# Side-chain swaps in a minibinder against an ACT domain protein

The target is an ACT domain-containing protein from Hyphomicrobiales, or possibly one domain of it. Its binding site consists mostly of β-strands, with a short loop.

Target sequence: MTNLAQPFVLTLTCDDRAGIVAAVTSQLHVLDTNIVESNQYWDRATNCFFMRIAFTPSGETSADRIERGLAPVLGQFEMQGRLIDCRKVTS

Starting minibinder, 70 residues: SKYRREIRRIFRWPFRKLKRRGPQVSDADIELVIDWLANQPDALDIHLDALQEQGDLLGAWQELKRRAAA

Predicted structure:
């Protein structure tokens, strides 16, 4: 029985523009992650884009490495984002 | 807490953009909904579920406002 990899959850919001999903998913691929679930929503009236991605690391990838690797994409699209490491959730 | 601060940061921007669509969205109501969301352990999932269920940001916001007032 393999241990279930604990997921990371990335949430993003920004103005919608061409290429967001491709850029985010490509960078996650570069960071050796496996996307488990992806939900996105574009609100036409306000042009707000919302995205939630759950993904697991393929190895011992740290939250810090993921945040540093995503920073260029977040900056390119001027995103507000939060990375949640579900391995460290307490409650 | 840090969680509550981050939830407020994530939601304030889109809700303020929603204000431009009509007078039914006030700063006071925005802060009410944001505060309610920040007290939920699953705020991000709640918001995405509301978007999917209601079909747009205004509808989602109205639903969350209703829940926050209950």
């Amino acid at each position: 029985m393999t241990n279930l990899a604990q997921p990371f959850v990335l949430t993003l919001t920004c103005d919608d523009r061409a290429g967001i999903v491709a850029a985010v998913t490509s960078q996650l691929h570069v960071l050796d992650t496996n996307i488990v679930e992806s939900n996105q929503y574009w609100d036409r009236a306000t042009n707000c884009f919302f995205m939630r991605i759950a993904f697991t690391p393929s190895g011992e990838t740290s939250a810090d490495r993921i945040e540093r690797g995503l920073a260029p994409v977040l900056g390119q699209f001027e995103m507000q984002g939060r990375l949640i490491d579900c391995r460290k959730v307490t409650s | 807490s840090k969680y509550r601060r981050e939830i407020r940061r994530i939601f304030r921007w889109p809700f303020r953009k929603l204000k431009r669509r009509g007078p039914q969205v006030s700063d006071a109501d925005i802060e009410l909904v944001i505060d309610w969301l920040a007290n939920q352990p699953d705020a991000l999932d709640i918001h995405l579920d509301a978007l999917q269920e209601q079909g747009d940001l205004l509808g989602a916001w109205q639903e969350l406002k209703r829940r926050a007032a209950a």

The site's strands carry aromatic residues (Y41, F50), charged ones (D15, D43, R52, R82) and small ones such as T11, T13 and C48, while the loop supplies A45 and T46. All structures and outcomes here are computed predictions, not experimental measurements. Each mutant makes one swap in the parent sequence, meaning the best binder up to that point, and is compared with it.

1. K2Y replaces a lysine in helix 1 of the starting binder, which cannot be placed reliably on the target. Predicted binding is essentially unchanged, and K2 stays. The mutant's placement is also uncertain, leaving no contacts to interpret.

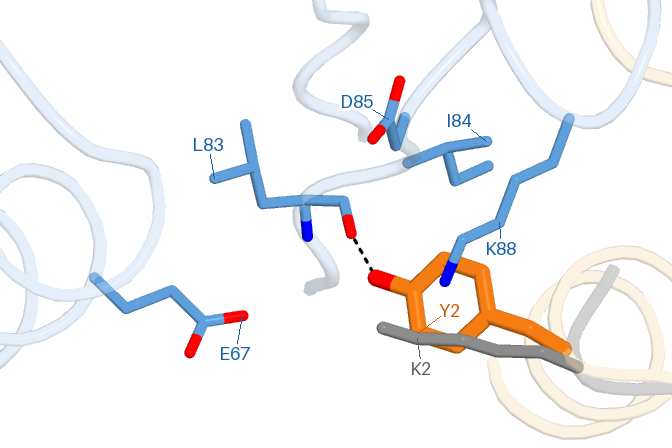
K2Y near target L83, I84 and D85, with the old binder laid onto the new pose, the old side chain gray, the new one orange and target residues blue. Throughout, dashed lines are the polar contacts of just the one model drawn; the text counts only contacts that most of the models share.

2. R21F exchanges a helix 1 arginine, whose contacts are likewise undefined, for an aromatic residue. The modelled interface is about as good as before, so R21 remains. The new ring rests against target T46, apparently to little advantage.

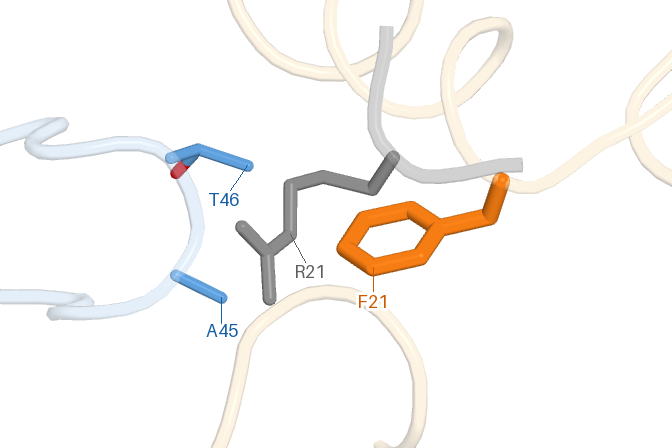
R21F beside target A45 and T46.

3. L44W enlarges a helix 3 leucine that has no reliably assigned partners. The swap is predicted to stabilize the complex and enters the parent sequence. W44 lies against target T11, L12, T13, F50 and R52, suggesting that its broad indole ring anchors the binder across neighboring strands.

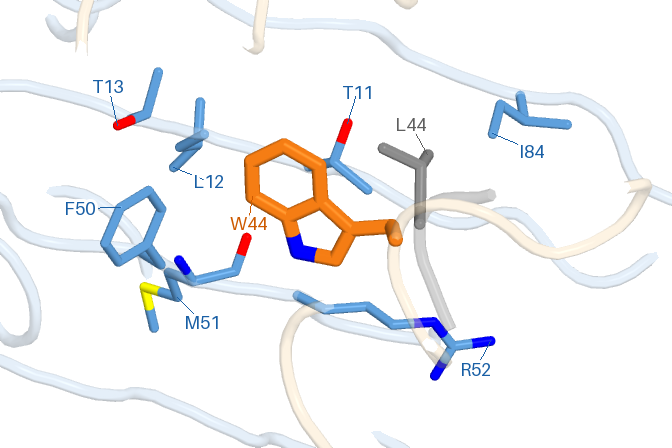
L44W among target T11, L12, T13, F50 and R52.

4. L48R puts a positive charge in helix 3, where the leucine leans on target R52. Predicted binding is weaker, and the swap is dropped. The binder loses its well-defined placement, possibly because the two arginines repel each other.

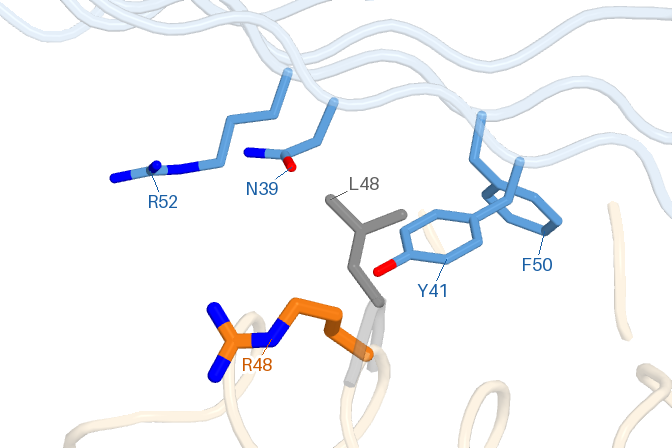
L48R with target N39, Y41, F50 and R52.

5. D56S changes a binder loop residue whose backbone hydrogen-bonds to target Y41. The modelled interface improves, and S56 is carried forward. Serine makes the same backbone bond, so the contacts do not explain the gain, although removing a negative charge near target D43 may help.

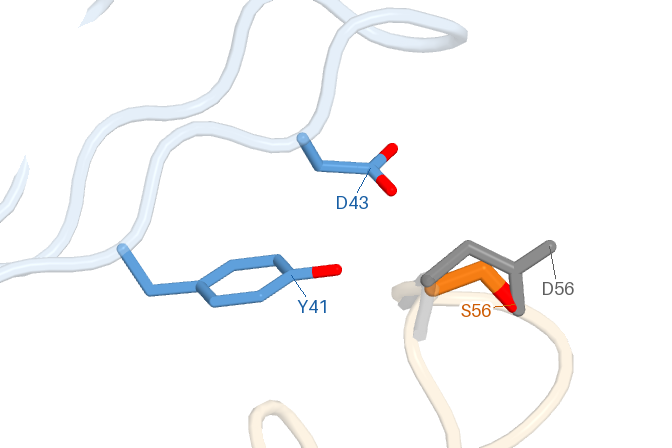
D56S near target Y41 and D43.

6. L48M alters a leucine that, in the current parent sequence, only grazes target N39, Y41 and R52. Predicted binding holds steady, and leucine stays. Methionine settles against target N39 and Q40 while binder W44 loses touch with target T13, so gain and loss may cancel.

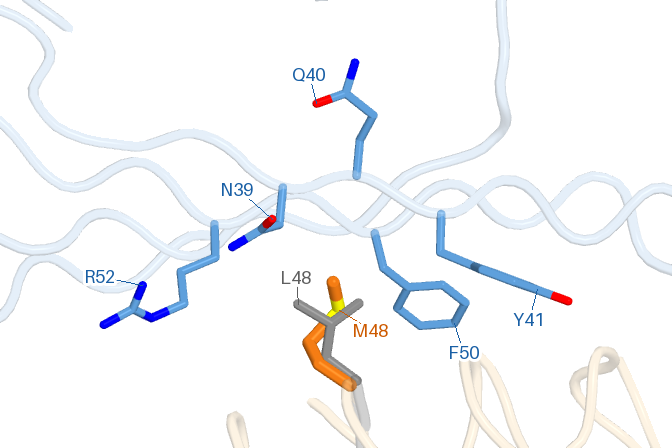
L48M with target N39, Q40, Y41 and R52.

7. G55L adds a side chain to a loop glycine that hydrogen-bonds to target Y41 through its backbone. The modelled interface deteriorates sharply, and G55 is retained. No dependable binding position emerges for the mutant. The loop may need a backbone shape or a tight fit that glycine allows and leucine does not.

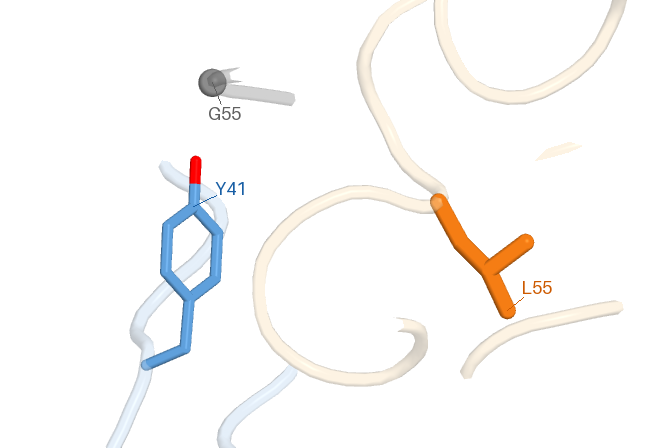
G55L near target Y41, with the mutant laid onto the parent's pose.

8. K17L removes a helix 1 lysine that forms a salt bridge with target D15, hydrogen-bonds to the backbone of target T46 and lies against target C48. Predicted binding is much weaker, so the swap is discarded. Leucine merely rests on T46. Losing the charged amino group, and both polar bonds with it, is the likely cause.

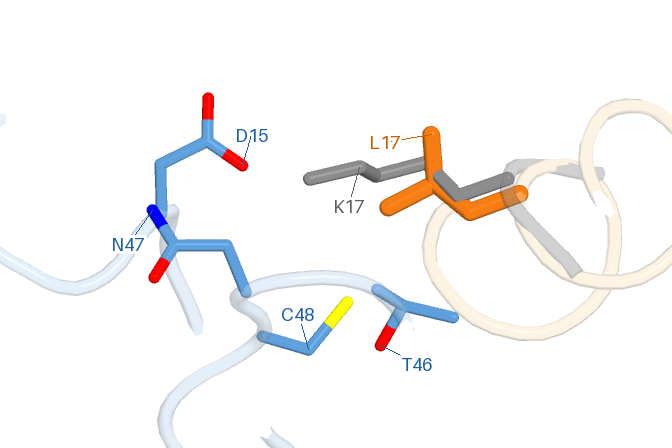
K17L among target D15, T46, N47 and C48.

9. L51V shortens a helix 3 leucine seated against target Y41 and F50. This is predicted to destabilize the complex greatly, and L51 stays. Valine keeps Y41 but misses F50; elsewhere, binder K17 gains packing against target T46 and binder W44 loses target T13. Valine probably lacks the reach to fill this aromatic patch.

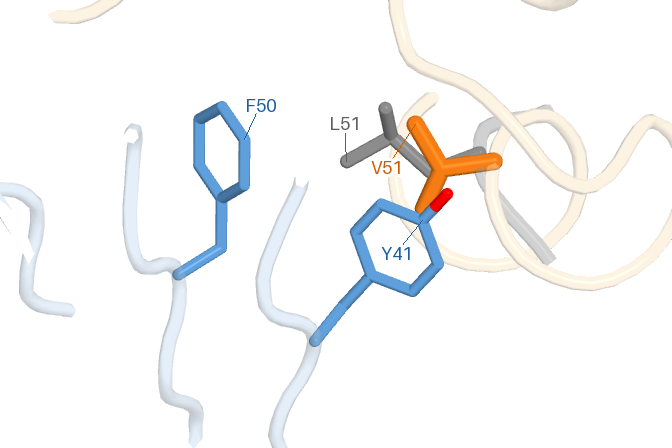
L51V beside target Y41 and F50.

10. L48R is tried again, now alongside S56, where the leucine lightly brushes target N39, Y41 and R52. The modelled interface deteriorates markedly, and the parent sequence stands. Arginine only skims N39, and binder W44 loses target L12 and T13. Since methionine is tolerated, a bulky positive group near R52 seems to be the difficulty.

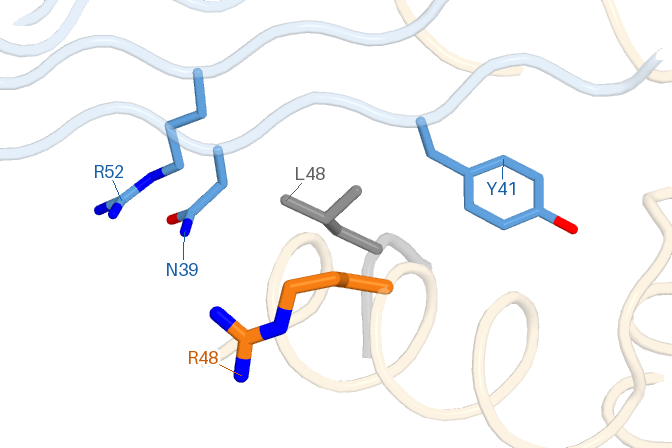
L48R with target N39, Y41 and R52.

11. I10V trims a helix 1 isoleucine in marginal contact with target T13 and Q80. Little changes in predicted binding, and I10 remains. Valine makes the same faint contacts, although binder W44 loses its packing with target T13 and R52. The missing carbon appears to matter little in this parent sequence.

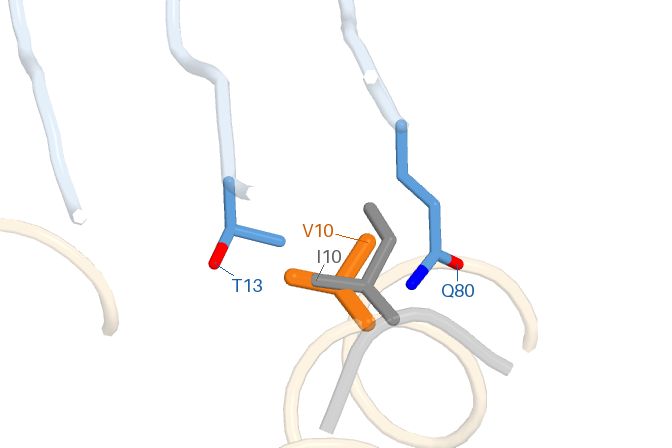
I10V near target T13 and Q80.

12. K17H substitutes an imidazole for the lysine side chain that engages target D15, T46 and C48. The swap is predicted to destabilize the complex severely and is not kept. Histidine retains only C48. Binder R21 and W44 lose packing with target A45 and T13, respectively, while binder R9 gains a hydrogen bond to the backbone of target G81. Shorter and mostly uncharged, histidine presumably shares leucine's inability to pair with D15.

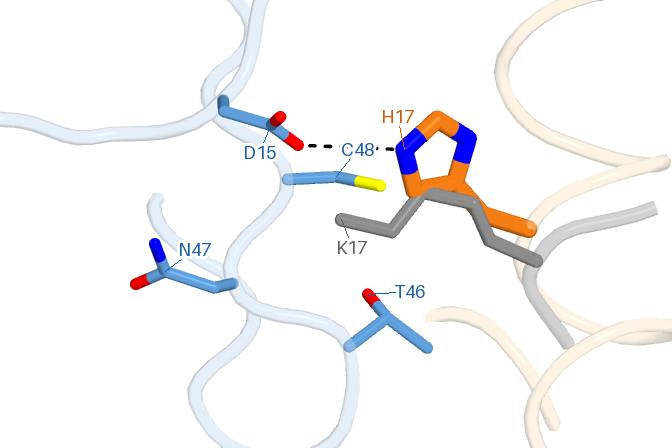
K17H among target D15, T46, N47 and C48.

13. W44S puts a small polar residue in place of the tryptophan covering target T11, L12, T13, F50 and R52. Predicted binding weakens, so W44 stays. Serine scarcely reaches target I84, and binder R9 loses its hydrogen bond to target Q80. The loss of buried surface probably accounts for the result.

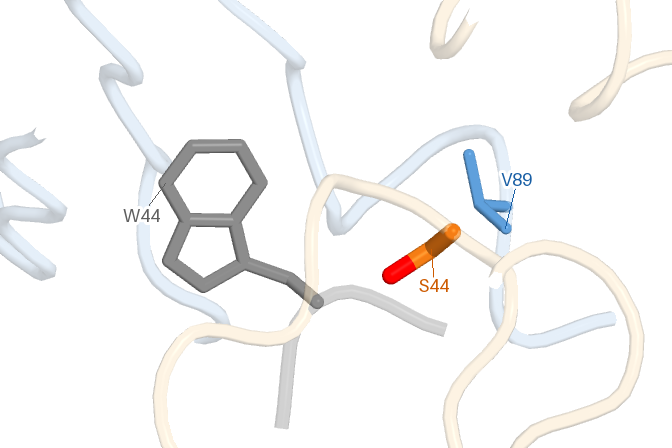
W44S with target V89, the old binder laid onto the new pose.

14. W44L returns that same strand-spanning tryptophan to the starting leucine. The modelled interface deteriorates, and tryptophan is retained. Leucine contacts target T11 and I84. Binder Y3 shifts from target R82 to I84, binder E6 loses its salt bridge with R82, and binder W13 gains target Q80. Hydrophobic character alone seems unable to replace the wide, flat ring.

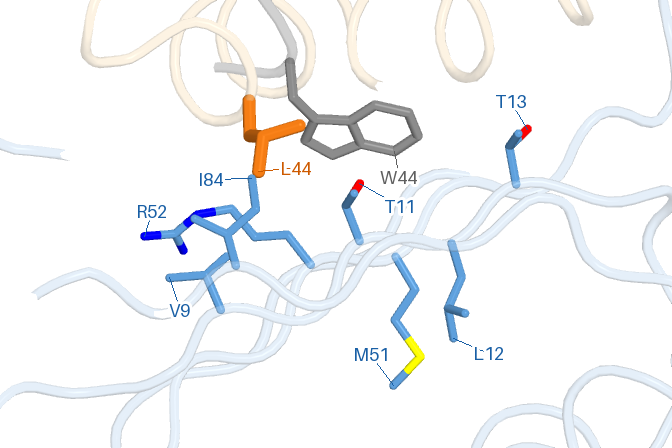
W44L among target T11, L12, T13, R52 and I84.

15. W13N replaces a helix 1 tryptophan lying over target C14, D15 and C48. The mutant is predicted to bind more weakly and is set aside. Asparagine finds no lasting partner, and binder K17 trades its hydrogen bond to the backbone of target T46 for simple packing. The tryptophan may both cover the target surface and help position the lysine.

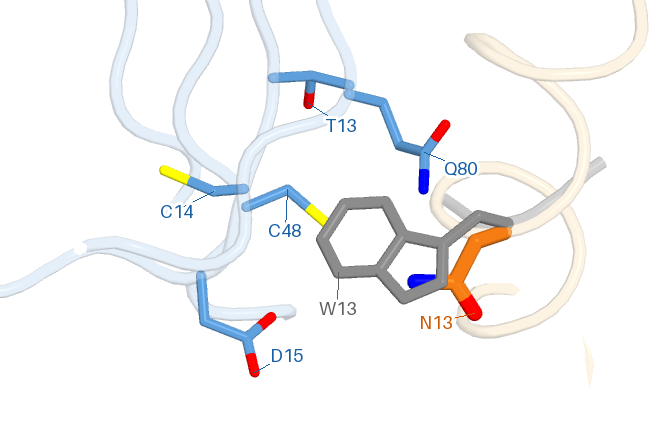
W13N with target C14, D15, C48 and Q80.

16. N39R changes the binder's own N39, a helix 2 residue with no persistent target contact. The swap is neutral for predicted binding and is not adopted. Arginine also finds no steady partner, presumably because this position lies outside the interface.

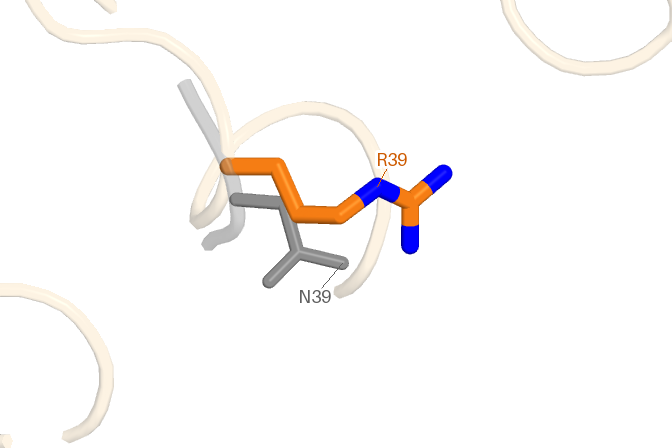
N39R, with no target residue close enough to draw.

17. L51Y introduces an aromatic ring where leucine meets target Y41 and F50. The modelled interface is comparable, and L51 stays. Tyrosine contacts target Y41 and D43, while binder E6, I10 and F11 gain target L83, T11 and F50, respectively. Binder Y3 and E6 lose their packing and salt bridge with target R82, and binder R9 its bond to target Q80. Unlike valine, tyrosine may reach far enough to support a different but equivalent fit.

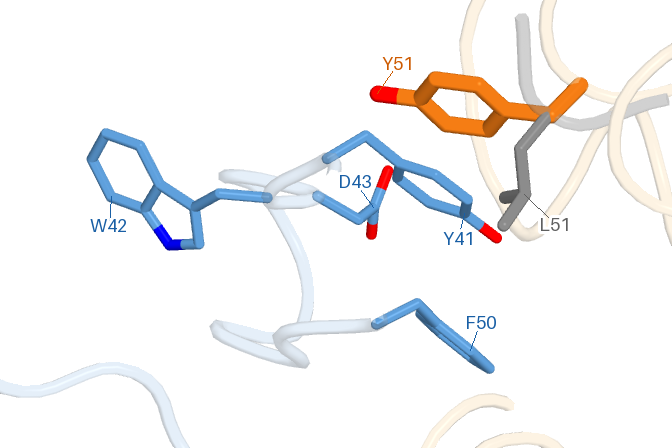
L51Y beside target Y41, W42, D43 and F50.

18. G22F places an aromatic side chain on a loop glycine, just after helix 1, that has no sustained target contact. Predicted binding is much stronger, and F22 joins the parent sequence. Its ring sits against target A45, while binder I10 gains target Q80 and G81 and binder W13 also gains Q80. Covering the alanine's methyl group plausibly adds a hydrophobic contact and seats helix 1 more closely.

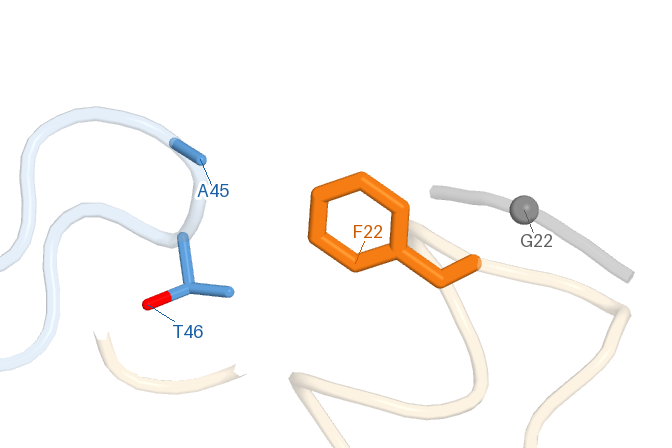
G22F beside target A45 and T46.

The best design overall combines L44W, D56S and G22F. Its interface is modelled with confidence, and its predicted binding is far stronger than that of the starting binder.

Final sequence: SKYRREIRRIFRWPFRKLKRRFPQVSDADIELVIDWLANQPDAWDIHLDALQEQGSLLGAWQELKRRAAA

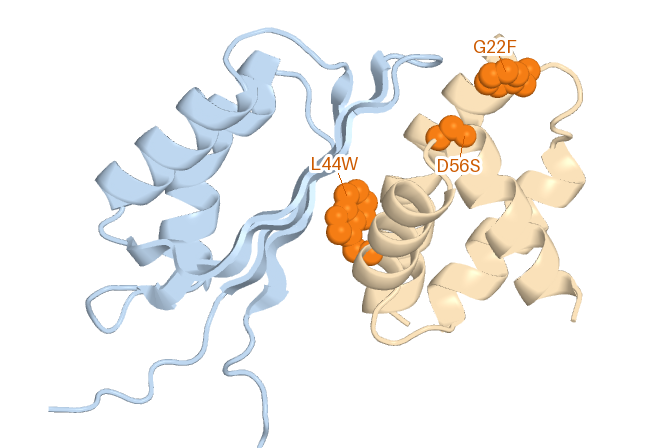
The final complex, with the target pale blue, the binder pale orange and the side chains changed by G22F, L44W and D56S as orange spheres.

Against this target, the predictions favor broad aromatic side chains on the binder: W44 across the strands around T11, T13 and F50, W13 over C14 and C48, and F22 against A45. They also favor lysine at binder position 17, long and charged enough to engage target D15 and the T46 backbone. Binder position 51 suits leucine or tyrosine against target Y41, and position 48 accepts uncharged leucine or methionine. In the binder loop that hydrogen-bonds to Y41, glycine is preferred at 55 and serine at 56. The final model also has salt bridges from binder E6 and D45 to target R82 and R52, respectively, though no swap tests them directly.

The predictions disfavor arginine at binder position 48, leucine at 55, valine at 51, loss of the charge at 17, and smaller residues in place of W13 or W44.